# Substitutions at the interface of a minibinder with a Vibrio acetyltransferase

The target was a GNAT family N-acetyltransferase from Vibrio, or possibly one domain of it: MITVLTDIPSEPQLAEINEIRRKISMVPNSVLDRFEPLTTAYWDYVAVVLYYKDLSLAGYAALYRSPYKIARNELELSVFVAPEYQNLGIGKLLIKQAINVAKSFDSVDEVTIMVKRKLGLEGYYKEQGFSCSSSSDNSFSMSMKYPLVRI

The starting binder had 64 residues: MKRYVKRIIIYAITEDIEIIIIHAVPEDASELDIREIIKKLVDNLKENNPVLSIKVEKEYGELD

This is the structural model for those sequences.
């Protein structure tokens, strides 16, 4: 079951999201370096896609506007799958549904994701339709983009 | 009895998976605005998923 939220999550939903973040933060060389729980007091996500397997939250994807606001035509994507649910195609499903949700925003013409270079996920996101966004930089991360087809 | 639409809830059954949309509605949205929001959400679902059935509900908030 998928739930798409454009509102503040319930307390149980937030707790499940934060438990996934906690588990991932404990994995070496993961997408999260430390556990920083999300709170509803400062909820900045324009949409969250939740994937439930057997009544448990297996993963989620979040869409948000860049804090820099320079590119108002994009949404930034984060994807988190609980370690015990990885390699089951759940991440691919979450990405697909997040792209579909992003298409509902009139002013948005691309989705971006920041990928740690060490994780070797460039090929994975290319298979999902992302491409490298800018020339390489000296950061440990790279930006990848998915253009939204409209008009 | 002053009420406003707080959220739109859409229950979609597809060939593959059940999808629920919980959409926040601006407090100042008109009836026309709400119809347009529902249409946009439903159209987006149907364009991107093999939808079998859709149910739309409104969740109301109170002003007092």
């Amino acid at each position: 079951m998928i739930t798409v939220l454009t509102d503040i999550p319930s307390e149980p939903q937030l707790a499940e999201i934060n438990e996934i973040r906690r588990k991932i933060s404990m994995v070496p060389n993961s997408v999260l370096d430390r556990f920083e729980p999300l709170t509803t007091a400062y909820w900045d996500y324009v949409a969250v896609v939740l994937y439930y397997k057997d009544l448990s939250l297996a993963g989620y994807a979040a869409l948000y506007r860049s804090p820099y606001k320079i590119a108002r035509n994009e949404l930034e994507l984060s994807v988190f799958v609980a370690p015990e649910y990885q390699n089951l195609g759940i991440g691919k499903l979450l990405i697909k549904q997040a792209i579909n949700v992003a298409k509902s925003f009139d002013s948005v013409d691309e989705v971006t994701i920041m990928v740690k270079r060490k994780l070797g996920l460039e090929g994975y996101y290319k298979e999902q339709g992302f491409s490298c966004s800018s020339s390489s930089d000296n950061s440990f991360s790279m930006s990848m983009k998915y253009p939204l087809v409209r008009i | 009895m002053k009420r406003y639409v707080k959220r739109i809830i859409i229950y979609a059954i597809t060939e593959d998976i059940e999808i629920i949309i919980i959409h926040a509605v601006p407090e100042d949205a008109s009836e026309l605005d709400i119809r347009e929001i529902i249409k946009k959400l439903v159209d987006n679902l149907k364009e991107n998923n093999p939808v079998l059935s859709i149910k739309v509900e409104k969740e109301y908030g109170e002003l007092d």

The site comprised the target's N-terminal strand and adjoining loop, Met1 to Asp7, together with Tyr51 and the helical surface around Asn100. The binder's second strand paired with the target strand through backbone hydrogen bonds, while its helix lay against the target helix. All structures and outcomes described here were predicted, and none was measured. Each trial was compared with the best design at that point, called the parent sequence, which changed only where stated.

## The paired strand and its neighbor

The first trial, I17E/I21T/I22V, was computed to be strongly unfavorable. In the parent sequence, Ile17 lay against target Met1, Ile2 and Tyr51, Ile21 against Val4, and Ile22 against Thr3 and Leu5. The variant could not be placed reliably. A charge in the nonpolar surroundings of position 17 was a plausible cause, although the substitutions were not separated.

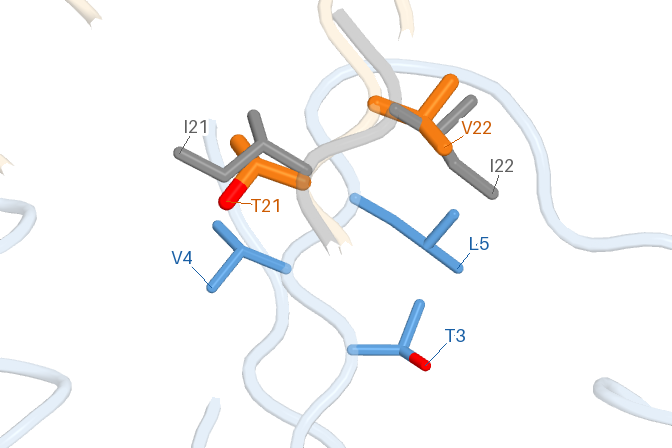
I22V and I21T, laid onto the parent's pose beside target Thr3, Val4 and Leu5, with old side chains gray, new ones orange and target residues blue. Dashes in these pictures mark polar contacts in a single prediction; the discussion ignores those that don't recur across predictions.

R7H, on the binder's first strand, was computed to be favorable and entered the parent sequence. Arginine had formed a salt bridge with target Asp7, whereas histidine hydrogen-bonded to that residue and rested against it. The close fit of a compact ring may have outweighed the charge pairing.

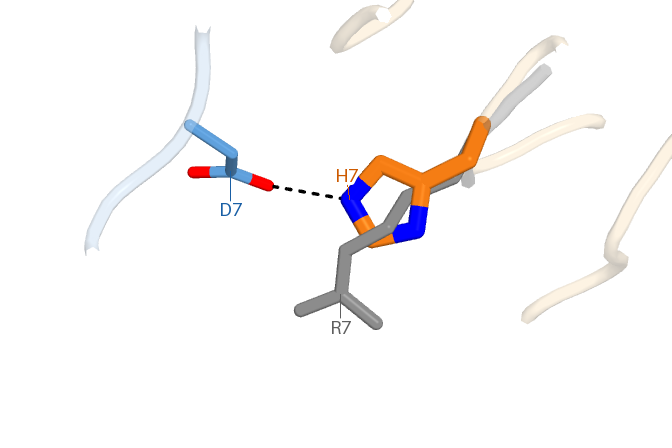
R7H beside target Asp7.

For H23F, the computed effect was unfavorable. Phenylalanine kept histidine's contact with target Thr6 and reached Phe105, but its ring could not form the hydrogen bond to Thr6. Binder Asn44 and Asn48 also switched hydrogen-bond partners, from target Asn100 and Lys103 to Ser104 and Lys96, so the cost could not be traced to one interaction.

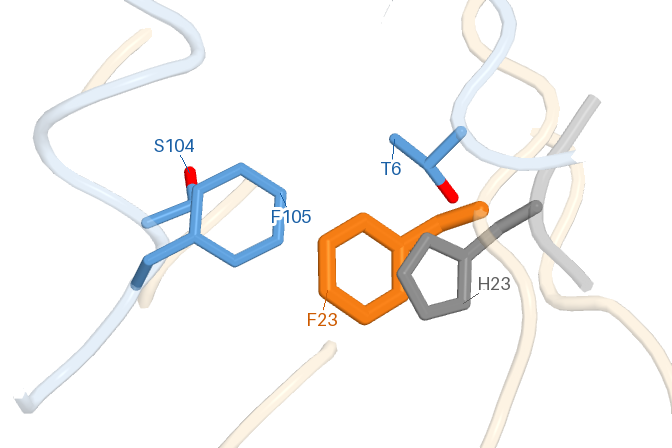
H23F with target Thr6, Ser104 and Phe105.

I19H was computed to be highly unfavorable. Binder Ile19 had packed against target Ile2, and with histidine no dependable binding arrangement emerged. A polar ring was probably a poor match for this aliphatic contact.

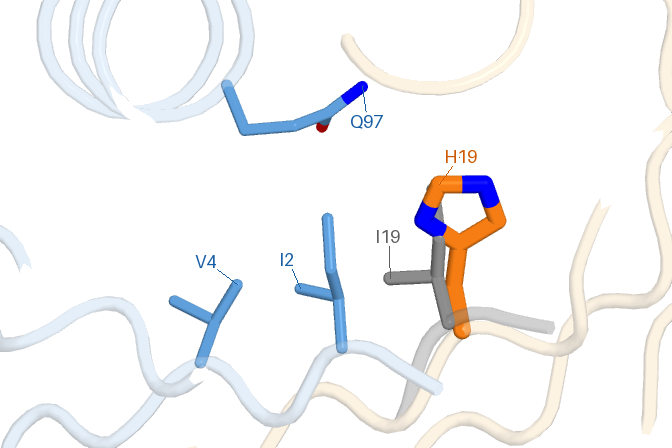
I19H, laid onto the parent's pose, with target Ile2, Val4 and Gln97.

The combination I17D/I20E/A24P was predicted to be very unfavorable. Binder Asp17 touched target Ile2 but no longer Met1 or Tyr51. Glu20 preserved the strand pairing and added a hydrogen bond to target Thr3, while Pro24, which has no backbone NH, lost alanine's hydrogen bond to target Thr6. Losses at either end of the strand could have contributed.

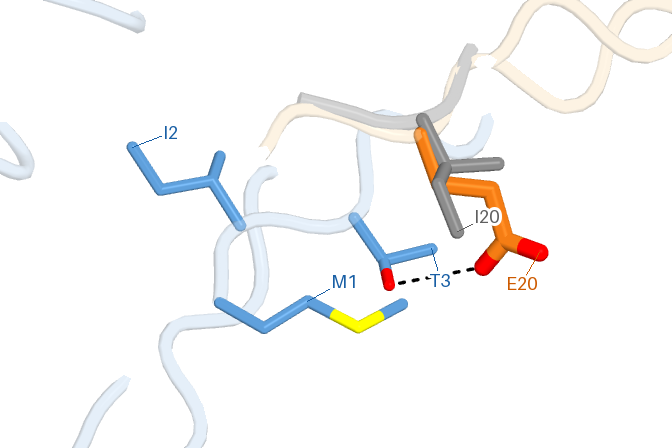
I20E with target Met1, Ile2 and Thr3.

I19V was computed to be unfavorable. Valine still met target Ile2, so the contacts offered no clear explanation. Together with the histidine result, this suggested that the position needed both the nonpolar character and the bulk of isoleucine.

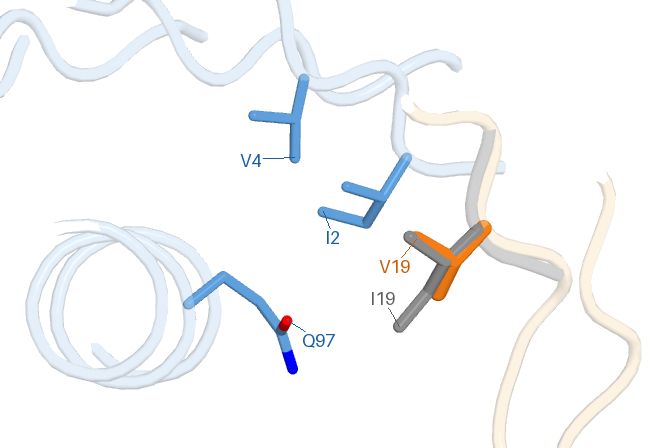
I19V near target Ile2, Val4 and Gln97.

A24K was favorable in the computation and was carried forward. Like alanine, lysine made a backbone hydrogen bond to target Thr6 and lay against Asp7. With the contacts unchanged, attraction between lysine and the acidic Asp7 was a reasonable inference.

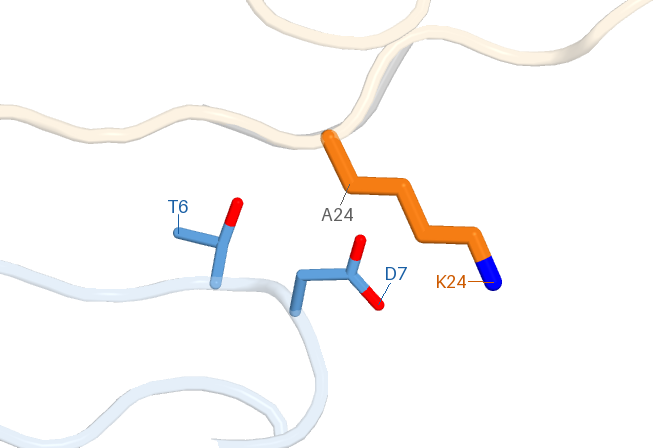
A24K beside target Thr6 and Asp7.

## Helix contacts and side chains along the strand

H7N/N44R/N49I was computed to be strongly unfavorable. In the parent sequence, His7, Asn44 and Asn49 hydrogen-bonded to target Asp7, the Asn100 backbone and Gln97, respectively. The variant yielded no trustworthy model of the complex, perhaps because several polar contacts were disturbed at once.

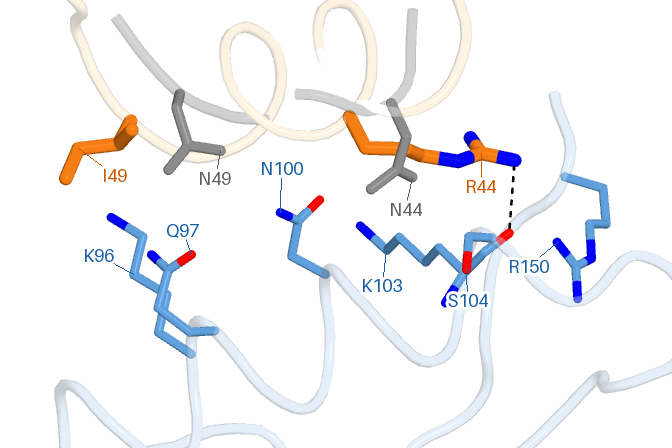
N44R and N49I with target Lys96, Gln97, Asn100, Lys103, Ser104 and Arg150.

I20K was computed to be neutral. Binder residues 18 and 20 both lost contact with target Met1, but Lys20 retained the backbone hydrogen bonds to target Ile2 and Val4. Position 20 therefore appeared to contribute mainly through its backbone.

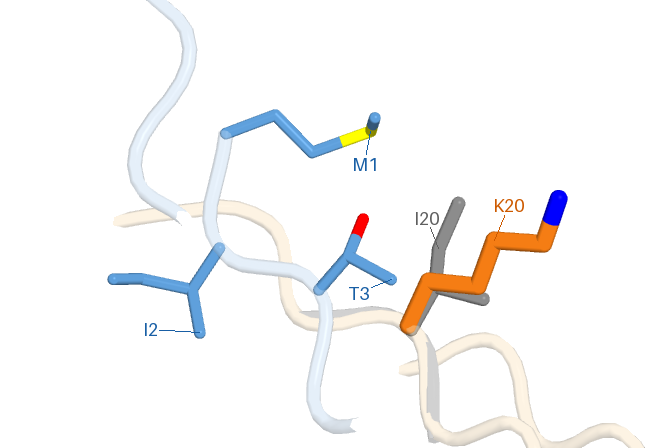
I20K with target Met1, Ile2 and Thr3.

I20L left the prediction essentially unchanged. Leucine leaned on target Thr3 instead of Met1 and kept the strand pairing, again suggesting that the Met1 contact was dispensable here.

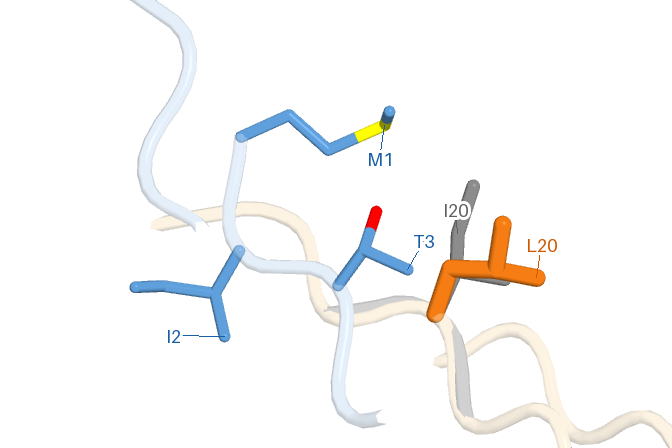
I20L beside target Met1, Ile2 and Thr3.

The computed effect of I20D/K24Y/N48S was highly unfavorable. Binder Asp20 stayed paired but lost target Met1, and Tyr24 kept lysine's contacts without its charge. Ser48 hydrogen-bonded to target Asn100, where asparagine had bonded to Lys103. Aspartate's low strand propensity and the loss of positive charge near target Asp7 were possible causes, though neither was isolated.

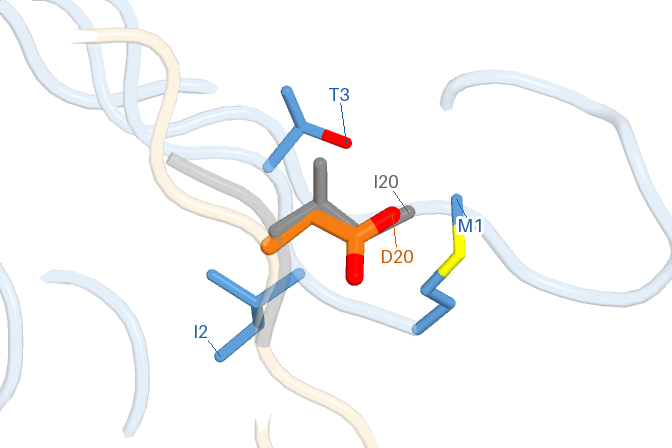
I20D with target Met1, Ile2 and Thr3.

E18N made no appreciable computed difference. Asparagine gave up glutamate's contact with target Met1 but maintained the backbone pairing with Ile2, which seemed to be this position's main role.

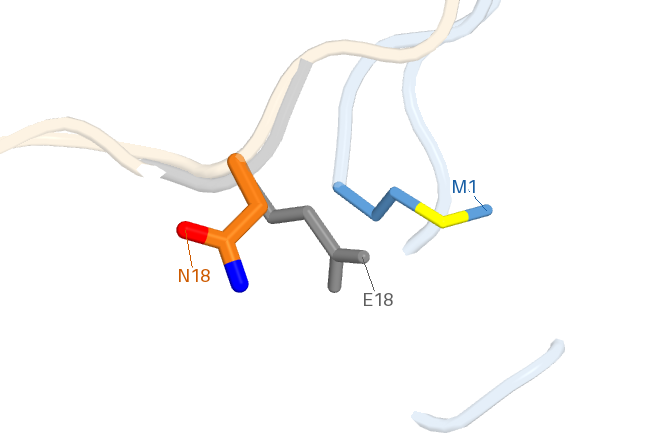
E18N beside target Met1.

H23N/K24S/N48Q was computed to be very unfavorable. The original side chains had engaged target Thr6, Asp7, Asn100 and Lys103, whereas the variant's position on the target was uncertain. Shrinking adjacent residues at the strand's end may have removed useful packing and charge, but a role for binder Gln48 could not be excluded.

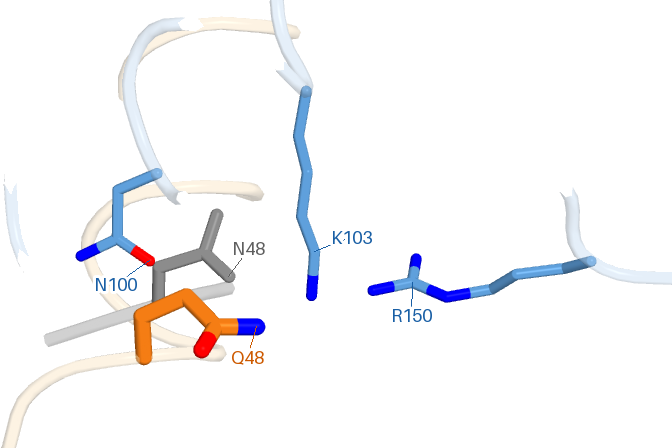
N48Q with target Asn100, Lys103 and Arg150.

N49M, in the loop after the binder helix, was predicted to be neutral. The hydrogen bond to target Gln97 disappeared, and methionine only grazed Lys96, Gln97 and Asn100. That bond apparently added little, as is common where water competes for polar groups.

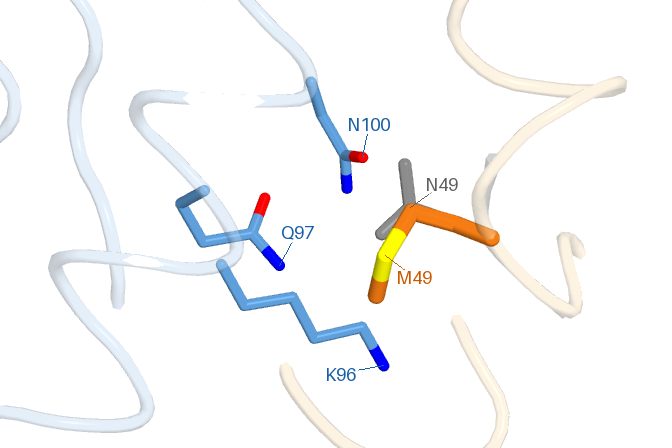
N49M near target Lys96, Gln97 and Asn100.

With I22V, the computed outcome was about that of the parent sequence. Valine preserved the backbone bonds to target Val4 and Thr6 and the contact with Leu5. A smaller β-branched residue, also well suited to a strand, seemed sufficient.

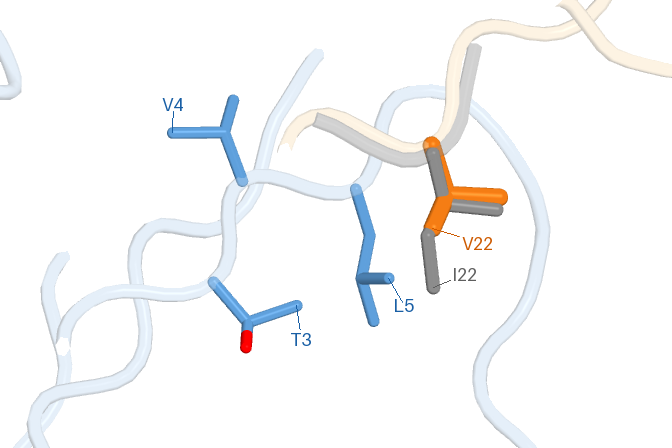
I22V with target Thr3, Val4 and Leu5.

I20L/N48S/N49M was computed to be unfavorable. Binder Leu20 stayed paired, Ser48 bonded to target Lys96 and Asn100 in place of Lys103, and Met49 merely brushed target Gln97. Binder His7 also stopped packing against target Asp7. Since I20L and N49M had each been neutral alone, the cost probably came from serine or from the combination.

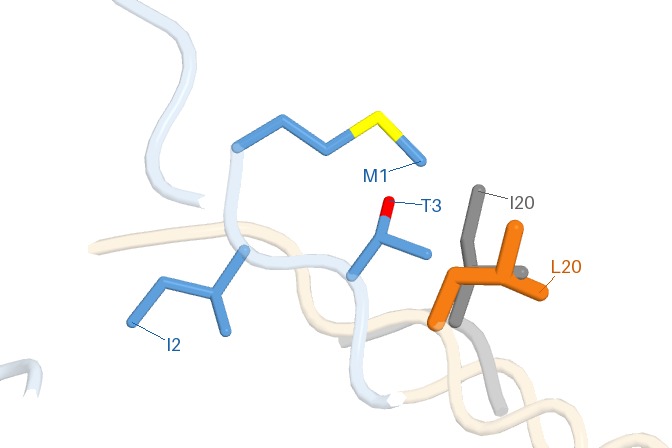
I20L with target Met1, Ile2 and Thr3.

I20V was neutral in the computation. Valine no longer reached target Met1 but held the backbone bonds to Ile2 and Val4, as lysine and leucine had.

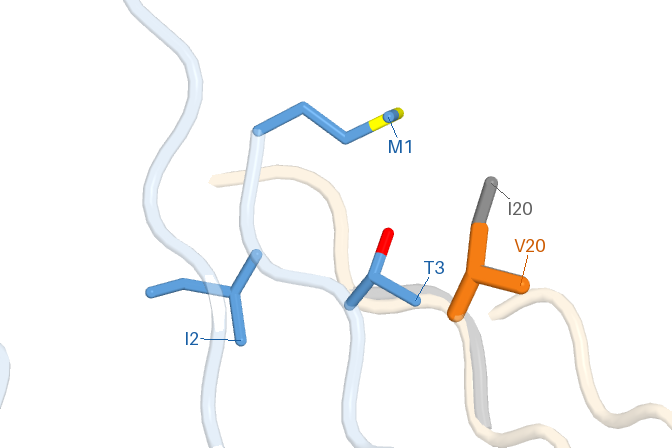
I20V beside target Met1, Ile2 and Thr3.

## Between the target's strand and helix

I21T/H23W/D64N was computed to be favorable and became the parent sequence. Binder Thr21 retained the contact with target Val4, and residue 64 made no persistent contact before or after. Trp23 lost histidine's hydrogen bond but spanned target Thr6, Ser104 and Phe105, while binder Asn44 gained a hydrogen bond to Ser104. The broad indole ring, covering more surface than histidine or phenylalanine, offered a plausible explanation, but it was not tested alone.

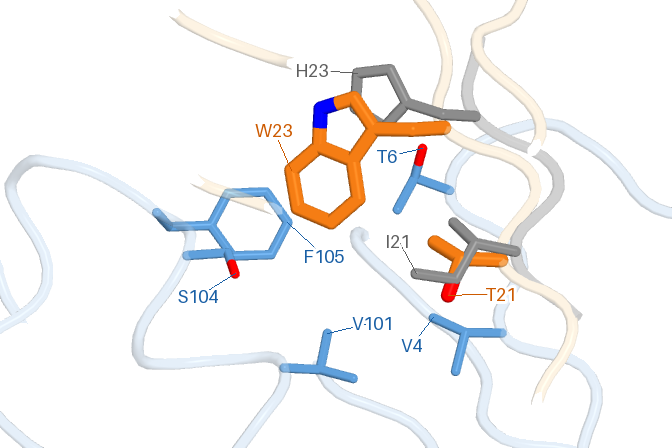
H23W and I21T with target Val4, Thr6, Val101, Ser104 and Phe105.

N48A had little or no computed effect. Alanine stayed against target Asn100 and made a backbone hydrogen bond to Lys96, while the bond to Lys103 was lost. Binder Trp23 reached target Val101, and binder Asn44 lost its bond to the Asn100 backbone. These gains and losses may have offset each other.

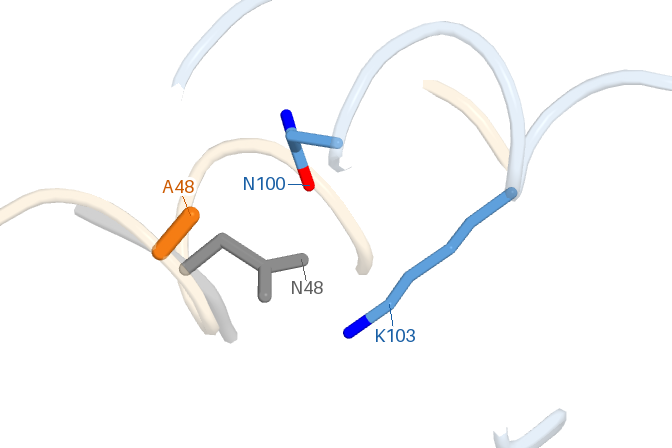
N48A beside target Asn100 and Lys103.

## The resulting interface

The best design carried R7H/I21T/H23W/A24K/D64N: MKRYVKHIIIYAITEDIEIITIWKVPEDASELDIREIIKKLVDNLKENNPVLSIKVEKEYGELN

It was computed to be far more favorable than the starting binder. Its interface was modelled with confidence and included a salt bridge from binder Lys24 to target Asp7.

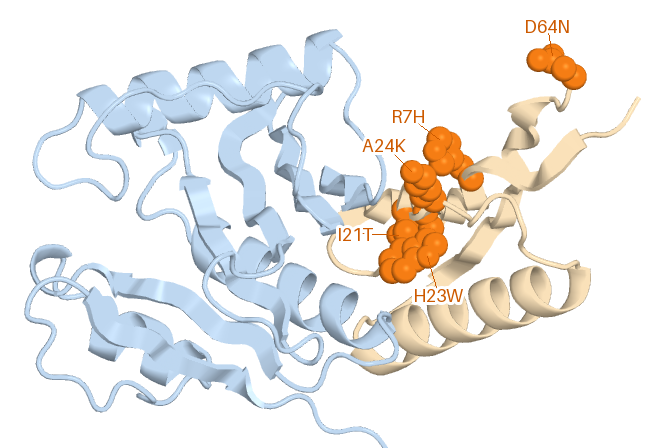
The final complex, with the target pale blue, the binder pale orange and side chains that differ from the start as orange spheres.

The predictions favored a binder strand paired with target Ile2, Val4 and Thr6 through the backbone of positions 18, 20 and 22. These positions tolerated some side-chain variation: asparagine at 18, lysine, leucine or valine at 20, and valine at 22. Position 19 was stricter, preferring isoleucine against target Ile2, and the best design also kept the nonpolar Ile17 against target Met1, Ile2 and Tyr51.

At the strand's other end, the predictions favored binder His7 and a positive Lys24 around target Asp7. Trp23 reaching the target helix and a β-branched Thr21 on target Val4 were favored as part of a combination. Polar binder residues lined the helical side of the site, with Lys40 at target Asp106 and Asn44 at Asn100 and Ser104, whereas Asn48 and Asn49 each tolerated a nonpolar replacement.

The predictions argued against histidine or valine at binder position 19 and phenylalanine at 23. Acidic residues at 17 or 20, proline or loss of the positive charge at 24, and serine at 48 also appeared best avoided, although that evidence came only from combined substitutions.